Substitutions in a nanobody directed at a NIPSNAP domain-containing protein

The target is a NIPSNAP domain-containing protein, or possibly one domain of it. The site is largely helical, with contributions from strands and a loop, and it mixes charged and hydrophobic side chains.

Target sequence: MIYRRKTYIVESTFVEEFNQLFNEILLPSQLKYGARLIGRWLIDKDENNTEVFAMWEYDSYEDYERIESQIKSDKEHVMKVQKRFDQIGRERLKQVLKEDIKQEFVKSTVTREKTILN

Starting nanobody: EVQLVESGGGLVQPGGSLRLSCAASGFTFEVFEMSWVRQAPGKGLEWVATIWPRMFYTDYVDSVQGRFTISRDNAKKSLYLQMNSLRAEDTAVYYCARPFYFGMRSPEGIYKRGQGTLVTVSS

A model of the two together, with the target as the first chain:
Amino acid sequence: MIYRRKTYIVESTFVEEFNQLFNEILLPSQLKYGARLIGRWLIDKDENNTEVFAMWEYDSYEDYERIESQIKSDKEHVMKVQKRFDQIGRERLKQVLKEDIKQEFVKSTVTREKTILN
Amino acid sequence: EVQLVESGGGLVQPGGSLRLSCAASGFTFEVFEMSWVRQAPGKGLEWVATIWPRMFYTDYVDSVQGRFTISRDNAKKSLYLQMNSLRAEDTAVYYCARPFYFGMRSPEGIYKRGQGTLVTVSS
Repeated sequence: MIYRRKTYIVESTFVEEFNQLFNEILLPSQLKYGARLIGRWLIDKDENNTEVFAMWEYDSYEDYERIESQIKSDKEHVMKVQKRFDQIGRERLKQVLKEDIKQEFVKSTVTREKTILN
Repeated sequence: EVQLVESGGGLVQPGGSLRLSCAASGFTFEVFEMSWVRQAPGKGLEWVATIWPRMFYTDYVDSVQGRFTISRDNAKKSLYLQMNSLRAEDTAVYYCARPFYFGMRSPEGIYKRGQGTLVTVSS
């Protein structure tokens, strides 16, 4: 078992649209190819910035990279994402998604196989 | 601050070879998939190749499959593109890129990228 934390800093006015993109397009594709979501959360950083992060579970690093490769090779999924990016506006996306994208592989401190989504 | 600096471009004859390099800084390079994208004169961005950080899975656009090889050195935070059997249609500015969100295979993807290095394939 391995765990991945993905963290974004976004303008607070974009949060609802970002959640819609995730819930409607990104999450279904992740689940289709076998990624397991532990949870996705928000933290207010300041009046204009919100941190959004998710925790994912995989059987191995090999499975993580295989799943990501499959998602990115799914032409229908890619087209849906691109269409939503065009609807949001690519110049606007550069403004609202900050450069502090983090990806971290973390260790569980508990012995149970899954503690959140049993 | 994320920085990506490409090098190794130049003028080469058809059938020739070039090796592009990219130095990365300001992020945890070794956990991100990385891509090369290119822009031919008067054209939009075209995705060329992607490499994953741990298993080194690779993928290429059909037009370069078998001619180009993407590689990386995580210790040096460096990305490479070996280009063999170059053709006139490979003429472009080549960019080292960190794909936004899942490293989308798309010429219209959003990428954090450098300033690029020019490759010219001409007789």

Residues are numbered sequentially along each chain, not by an antibody scheme. All structures and binding effects here are computed predictions, not laboratory measurements. Each step makes one or more substitutions in the running best, which is at first the starting nanobody.

1. Four binder substitutions come together: M to G at position 55, Y to D at 57, F to S at 100 and E to R at 108. In CDR2, M55 touches target E62 and E65, and Y57 also meets E65. In CDR3, F100 rests on target L97 and I101, and E108 on target R90. Modelled with the target, the variant is seemingly no different as a binder, and it is not kept. It docks differently, with G55 lacking a steady partner and with salt bridges from D57 to target R90 and from R108 to target D100. These may offset the lost packing.

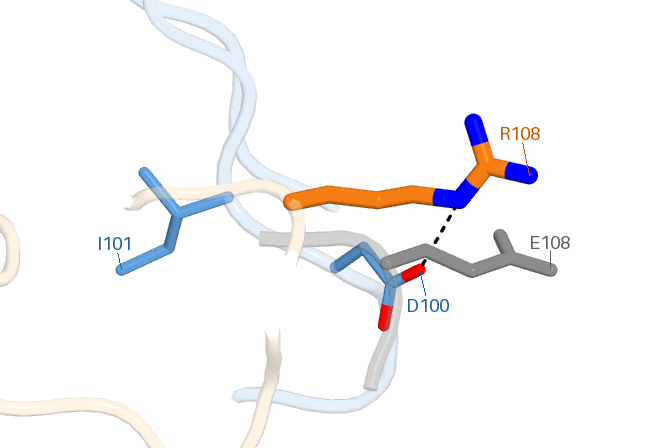
E to R at position 108 near target D100 and I101, with the old binder laid onto the new pose (old side chain gray, new orange, target residues blue). Each close-up shows one of several predicted models, with close polar atoms joined by dashes; a bond that most other predictions lack is treated as absent in the text.

2. The substitution is Y to P at position 101, where the tyrosine lies against target Y8 and L26. The binder with proline is predicted to underperform the running best. No reliable placement emerges. Proline restricts the backbone and lacks an amide hydrogen, so it may distort CDR3.

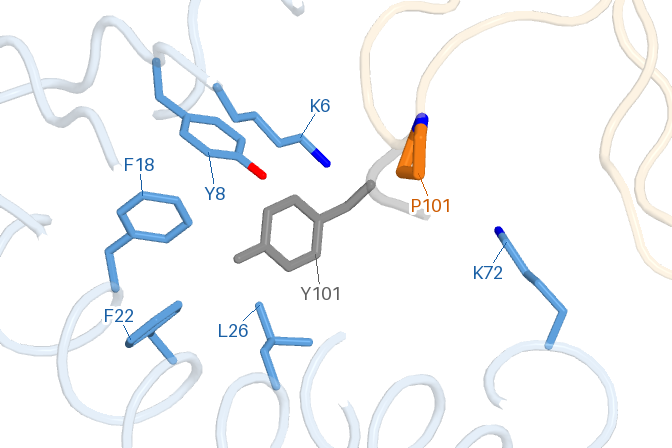
Y to P at position 101, with target residues including Y8, F22 and L26.

3. This step combines V to Y at position 31, R to K at 54, M to E at 55 and F to G at 100. V31, in CDR1, touches target Q103 and F105; R54 and M55 together cover target Y61, E62 and E65; and F100 meets target L97 and I101. The variant is expected to bind less tightly than the running best. Its docking is uncertain. A glutamate near two target glutamates could be repelled, but no single substitution can be blamed.

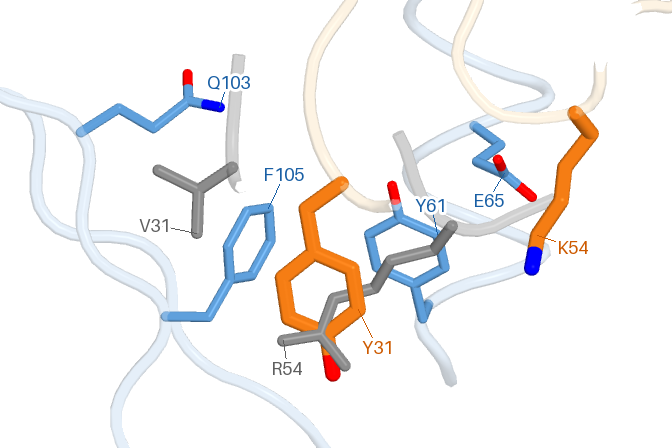
V to Y at position 31 and R to K at 54, with target Y61, E65, Q103 and F105.

4. F to S at position 100 is now made alone, removing the ring that contacts target L97 and I101. In the modelled complex it seems neither a stronger nor a weaker binder, and the running best stands. The nanobody sits differently, with S100 against target Q103, which suggests that the ring is dispensable.

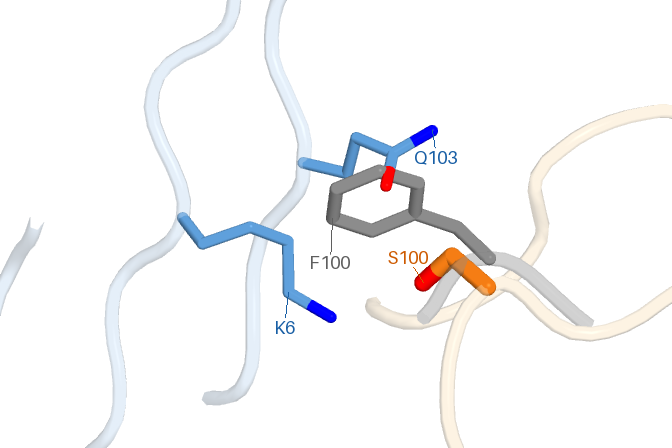
F to S at position 100 near target K6 and Q103, with the old binder laid onto the new pose.

5. E to Y at position 108 replaces a residue that lies against target R90 and shares a backbone hydrogen bond with it. This binder is predicted to fall short of the running best. It has no dependable docked structure. Losing a negative charge beside the arginine may matter, although the rearranged variant of step 1 manages without it.

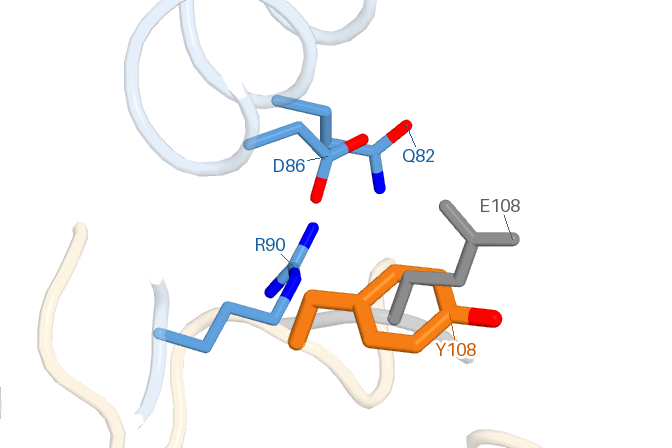
E to Y at position 108, laid onto the earlier pose, with target Q82, D86 and R90.

6. The substitutions are Y to W at position 57, F to H at 102, E to K at 108 and I to V at 110. On the target, the tyrosine touches E65, the phenylalanine L26 and K72, the glutamate R90, and the isoleucine F85 and L93. The variant is computed to bind less tightly than the running best. Its position is unresolved. Reduced hydrophobic packing and a lysine near target R90 are both possible causes.

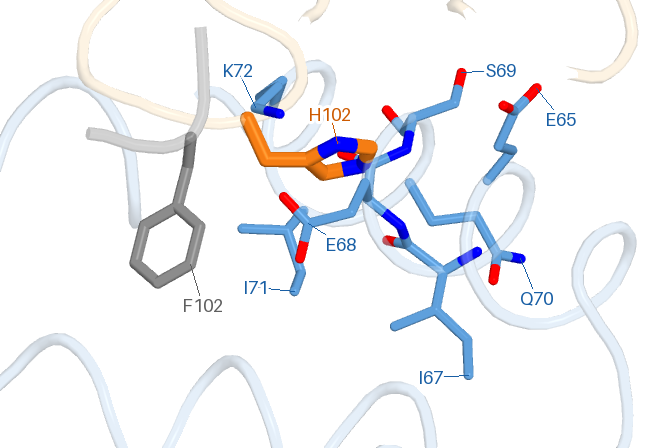
F to H at position 102, laid onto the earlier pose, with target residues including E68, S69 and K72.

7. W to G at position 52 removes a large CDR2 side chain that spans target E65, E68, S69 and K72. Modelled in complex, the variant is seemingly a far stronger binder, and it becomes the running best. G52 only grazes target E65, and binder M55 loses its firm contacts. However, R54 gains a hydrogen bond to target Y61, F56 settles against that same tyrosine, and E33 packs against target K72. The tryptophan probably keeps its neighbors from seating well, despite its own contacts.

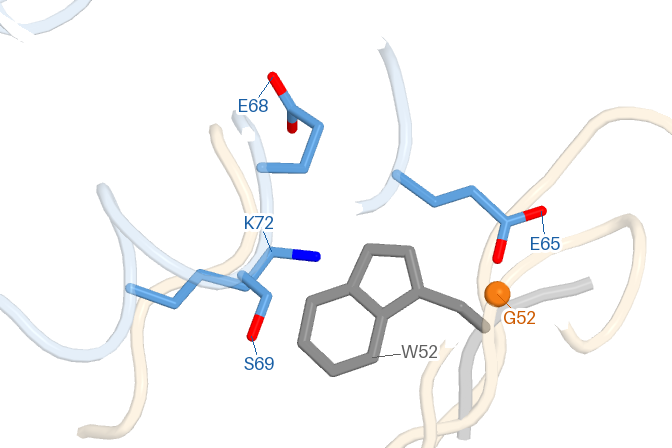
W to G at position 52, with target E65, E68, S69 and K72.

8. This step makes M to G at position 55, F to S at 100, G to N at 103 and M to Y at 104. M55 and G103 only brush target E65 and K72, respectively, while F100 now touches target E99 and I101, and M104 touches target V81 and F85. The binder is predicted to outbind the running best, and all four substitutions are carried forward. The pose shifts, and Y104 lies among target K72, H77, V78 and V81, hydrogen bonding to H77. The other new residues make little contact, while binder Y111 reaches target E99. A ring with a hydroxyl plausibly suits the partly polar patch around target H77, but its contribution is not isolated.

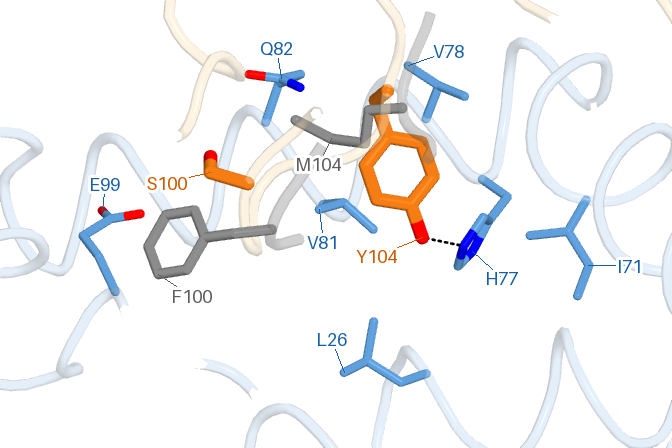
M to Y at position 104 and F to S at 100, with target residues including H77, V78, V81 and E99.

9. The substitutions are V to I at position 31, F to I at 56, F to Y at 102 and R to K at 105. V31 meets target Q103 and F105, F56 covers target Y61, E62 and E65, and F102 now rests on target F85 and L93. R105 skims target S69, K72 and S73. The variant is expected to bind far less tightly than the running best. It cannot be placed with confidence. Losing the ring at 56 or bringing a hydroxyl to a hydrophobic patch could each contribute.

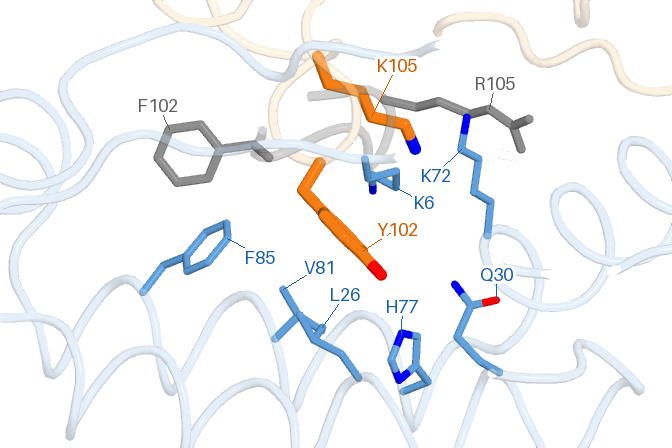
F to Y at position 102 and R to K at 105, with target residues including K72, V81 and F85.

10. Y to V at position 101 shortens a side chain that now contacts target L97, E99 and I101. The modelled variant is seemingly a stronger binder and becomes the running best. V101 keeps those partners, adds target Y8 and forms a backbone-to-backbone hydrogen bond with target E99. Binder F32 also gains contact with target I101. The compact valine probably lets the main chains approach, without the constraints of proline.

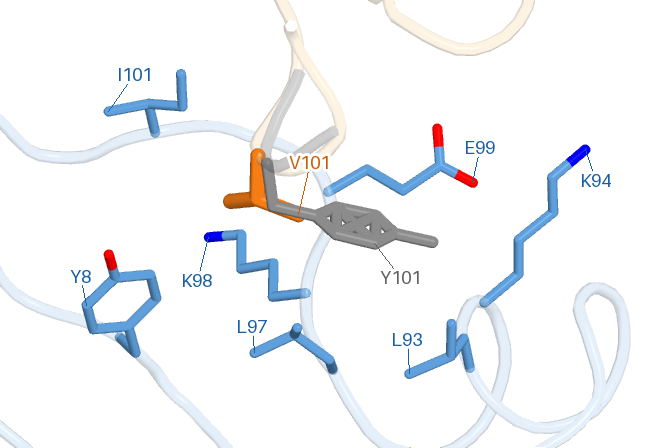
Y to V at position 101, with target residues including Y8, L97, E99 and I101.

11. G to H at position 52 adds a ring where glycine lightly touches target E65. The binder with histidine is predicted to underperform the running best by a wide margin. No trustworthy complex results. Taken with step 7, this suggests that the position has little room for bulk.

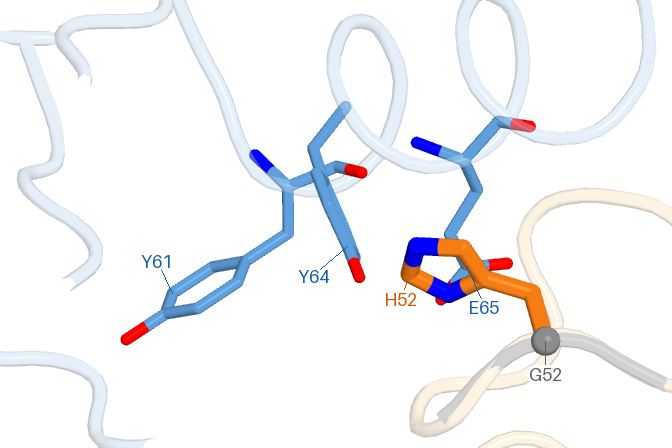
G to H at position 52, laid onto the earlier pose, with target Y61, Y64 and E65.

12. F to R at position 56 replaces a residue that lies across target Y61, E62 and E65, with a backbone hydrogen bond to E65. The variant is computed to bind far less tightly than the running best. Its contacts cannot be assigned reliably. Although the nearby glutamates might attract arginine, charge apparently cannot replace the packing of the ring.

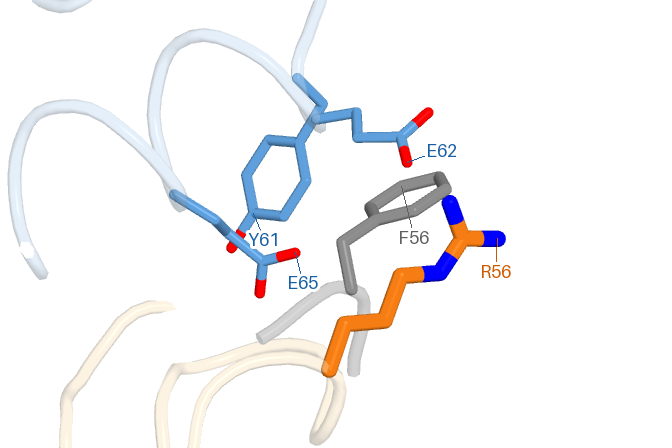
F to R at position 56, with target Y61, E62 and E65.

13. The substitution is R to F at position 54. The arginine leans on target Y61, hydrogen bonds to it, and shares a backbone hydrogen bond with target E65. Modelled with the target, the variant is seemingly a far weaker binder. F54 touches target Y61, Y64, E65 and F105, but the hydrogen bond to Y61 is gone. Binder Y57 also loses its packing against target E65 and R66, and F32 leaves target I101. The arginine's polar group may help to align the wider interface.

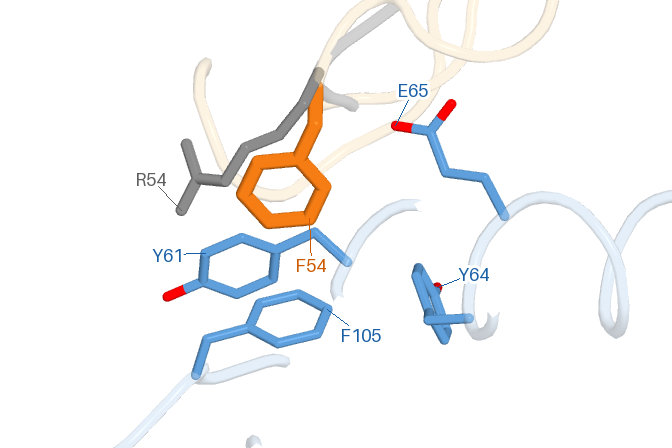
R to F at position 54, with target Y61, Y64, E65 and F105.

14. F to L at position 56 exchanges the ring on target Y61, E62 and E65 for an aliphatic side chain. This binder is predicted to fall far below the running best. L56 keeps the same partners, so local contacts do not explain the result. Farther away, V31 gains packing against target Q103, but V101 loses target L97 and its hydrogen bond to target E99, and F102 also parts from E99. The ring's shape may influence how CDR3 sits.

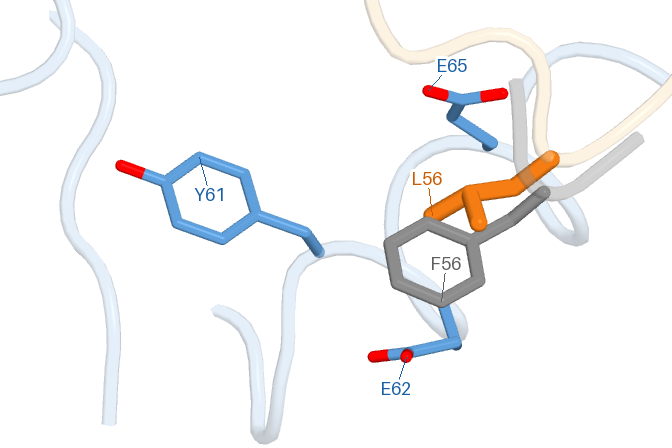
F to L at position 56, with target Y61, E62 and E65.

15. N to D at position 103 puts a charge on a residue that only grazes target K72. The variant is expected to bind less tightly than the running best. D103 brushes target Q82. The hydrogen bonds from R54 to target Y61 and from V101 to target E99 disappear, as does the contact of F102 with E99. The charge may shift the loop, though its slight contacts do not show how.

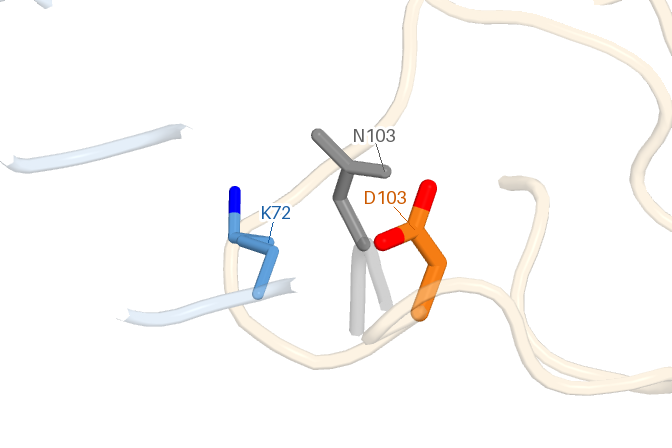
N to D at position 103, with target K72.

16. Y to D at position 57 replaces a residue that rests on target E65 and R66, with a backbone hydrogen bond to E65. The modelled variant is seemingly a far weaker binder. It finds no well-defined placement. Aspartate gives up the ring and may be repelled by target E65. In step 1 it is tolerated, but with other substitutions and in a different pose that pairs it with target R90.

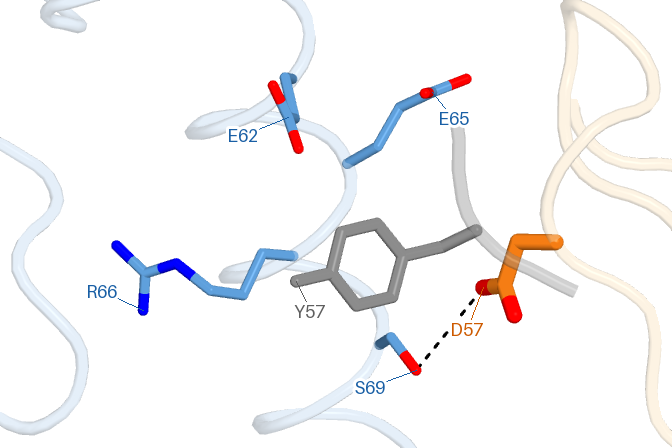
Y to D at position 57, with target E62, E65, R66 and S69.

The overall best is the design from step 10, which has a confidently modelled interface and is predicted to bind far better than the start. It carries W to G at position 52, M to G at 55, F to S at 100, Y to V at 101, G to N at 103 and M to Y at 104.

Final nanobody: EVQLVESGGGLVQPGGSLRLSCAASGFTFEVFEMSWVRQAPGKGLEWVATIGPRGFYTDYVDSVQGRFTISRDNAKKSLYLQMNSLRAEDTAVYYCARPSVFNYRSPEGIYKRGQGTLVTVSS

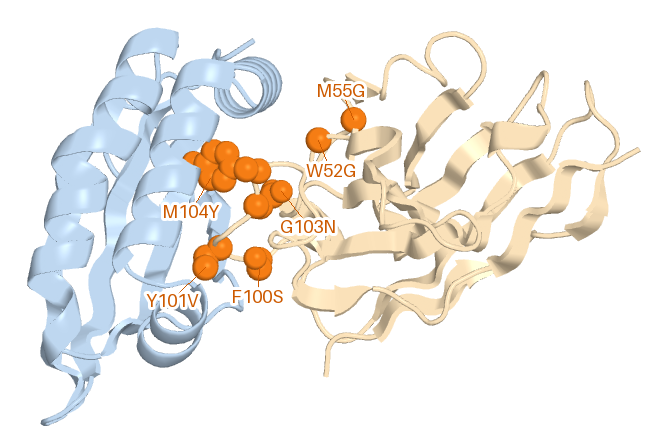
The whole final complex, with the target pale blue, the binder pale orange and side chains that differ from the start as orange spheres.

The predictions favor a binder whose CDR2 sits closely against the target helix bearing Y61 and E65. That calls for glycine at binder position 52, a hydrogen-bonding arginine at 54, and aromatic rings at 56 and 57. In CDR3 they favor a compact valine at 101, bonded through its backbone to target E99, and neutral asparagine over aspartate at 103. Binder F102 covers target F85 and L93, Y104 covers target V78 and V81, and V31 meets target F105, although none is tested alone. Small residues suffice at binder positions 55 and 100.

The predictions disfavor bulk at binder position 52, phenylalanine at 54, leucine or arginine at 56, proline at 101 and, in this pose, aspartate at 57. On this target, how a side chain lets the other residues sit appears to matter as much as what it touches itself.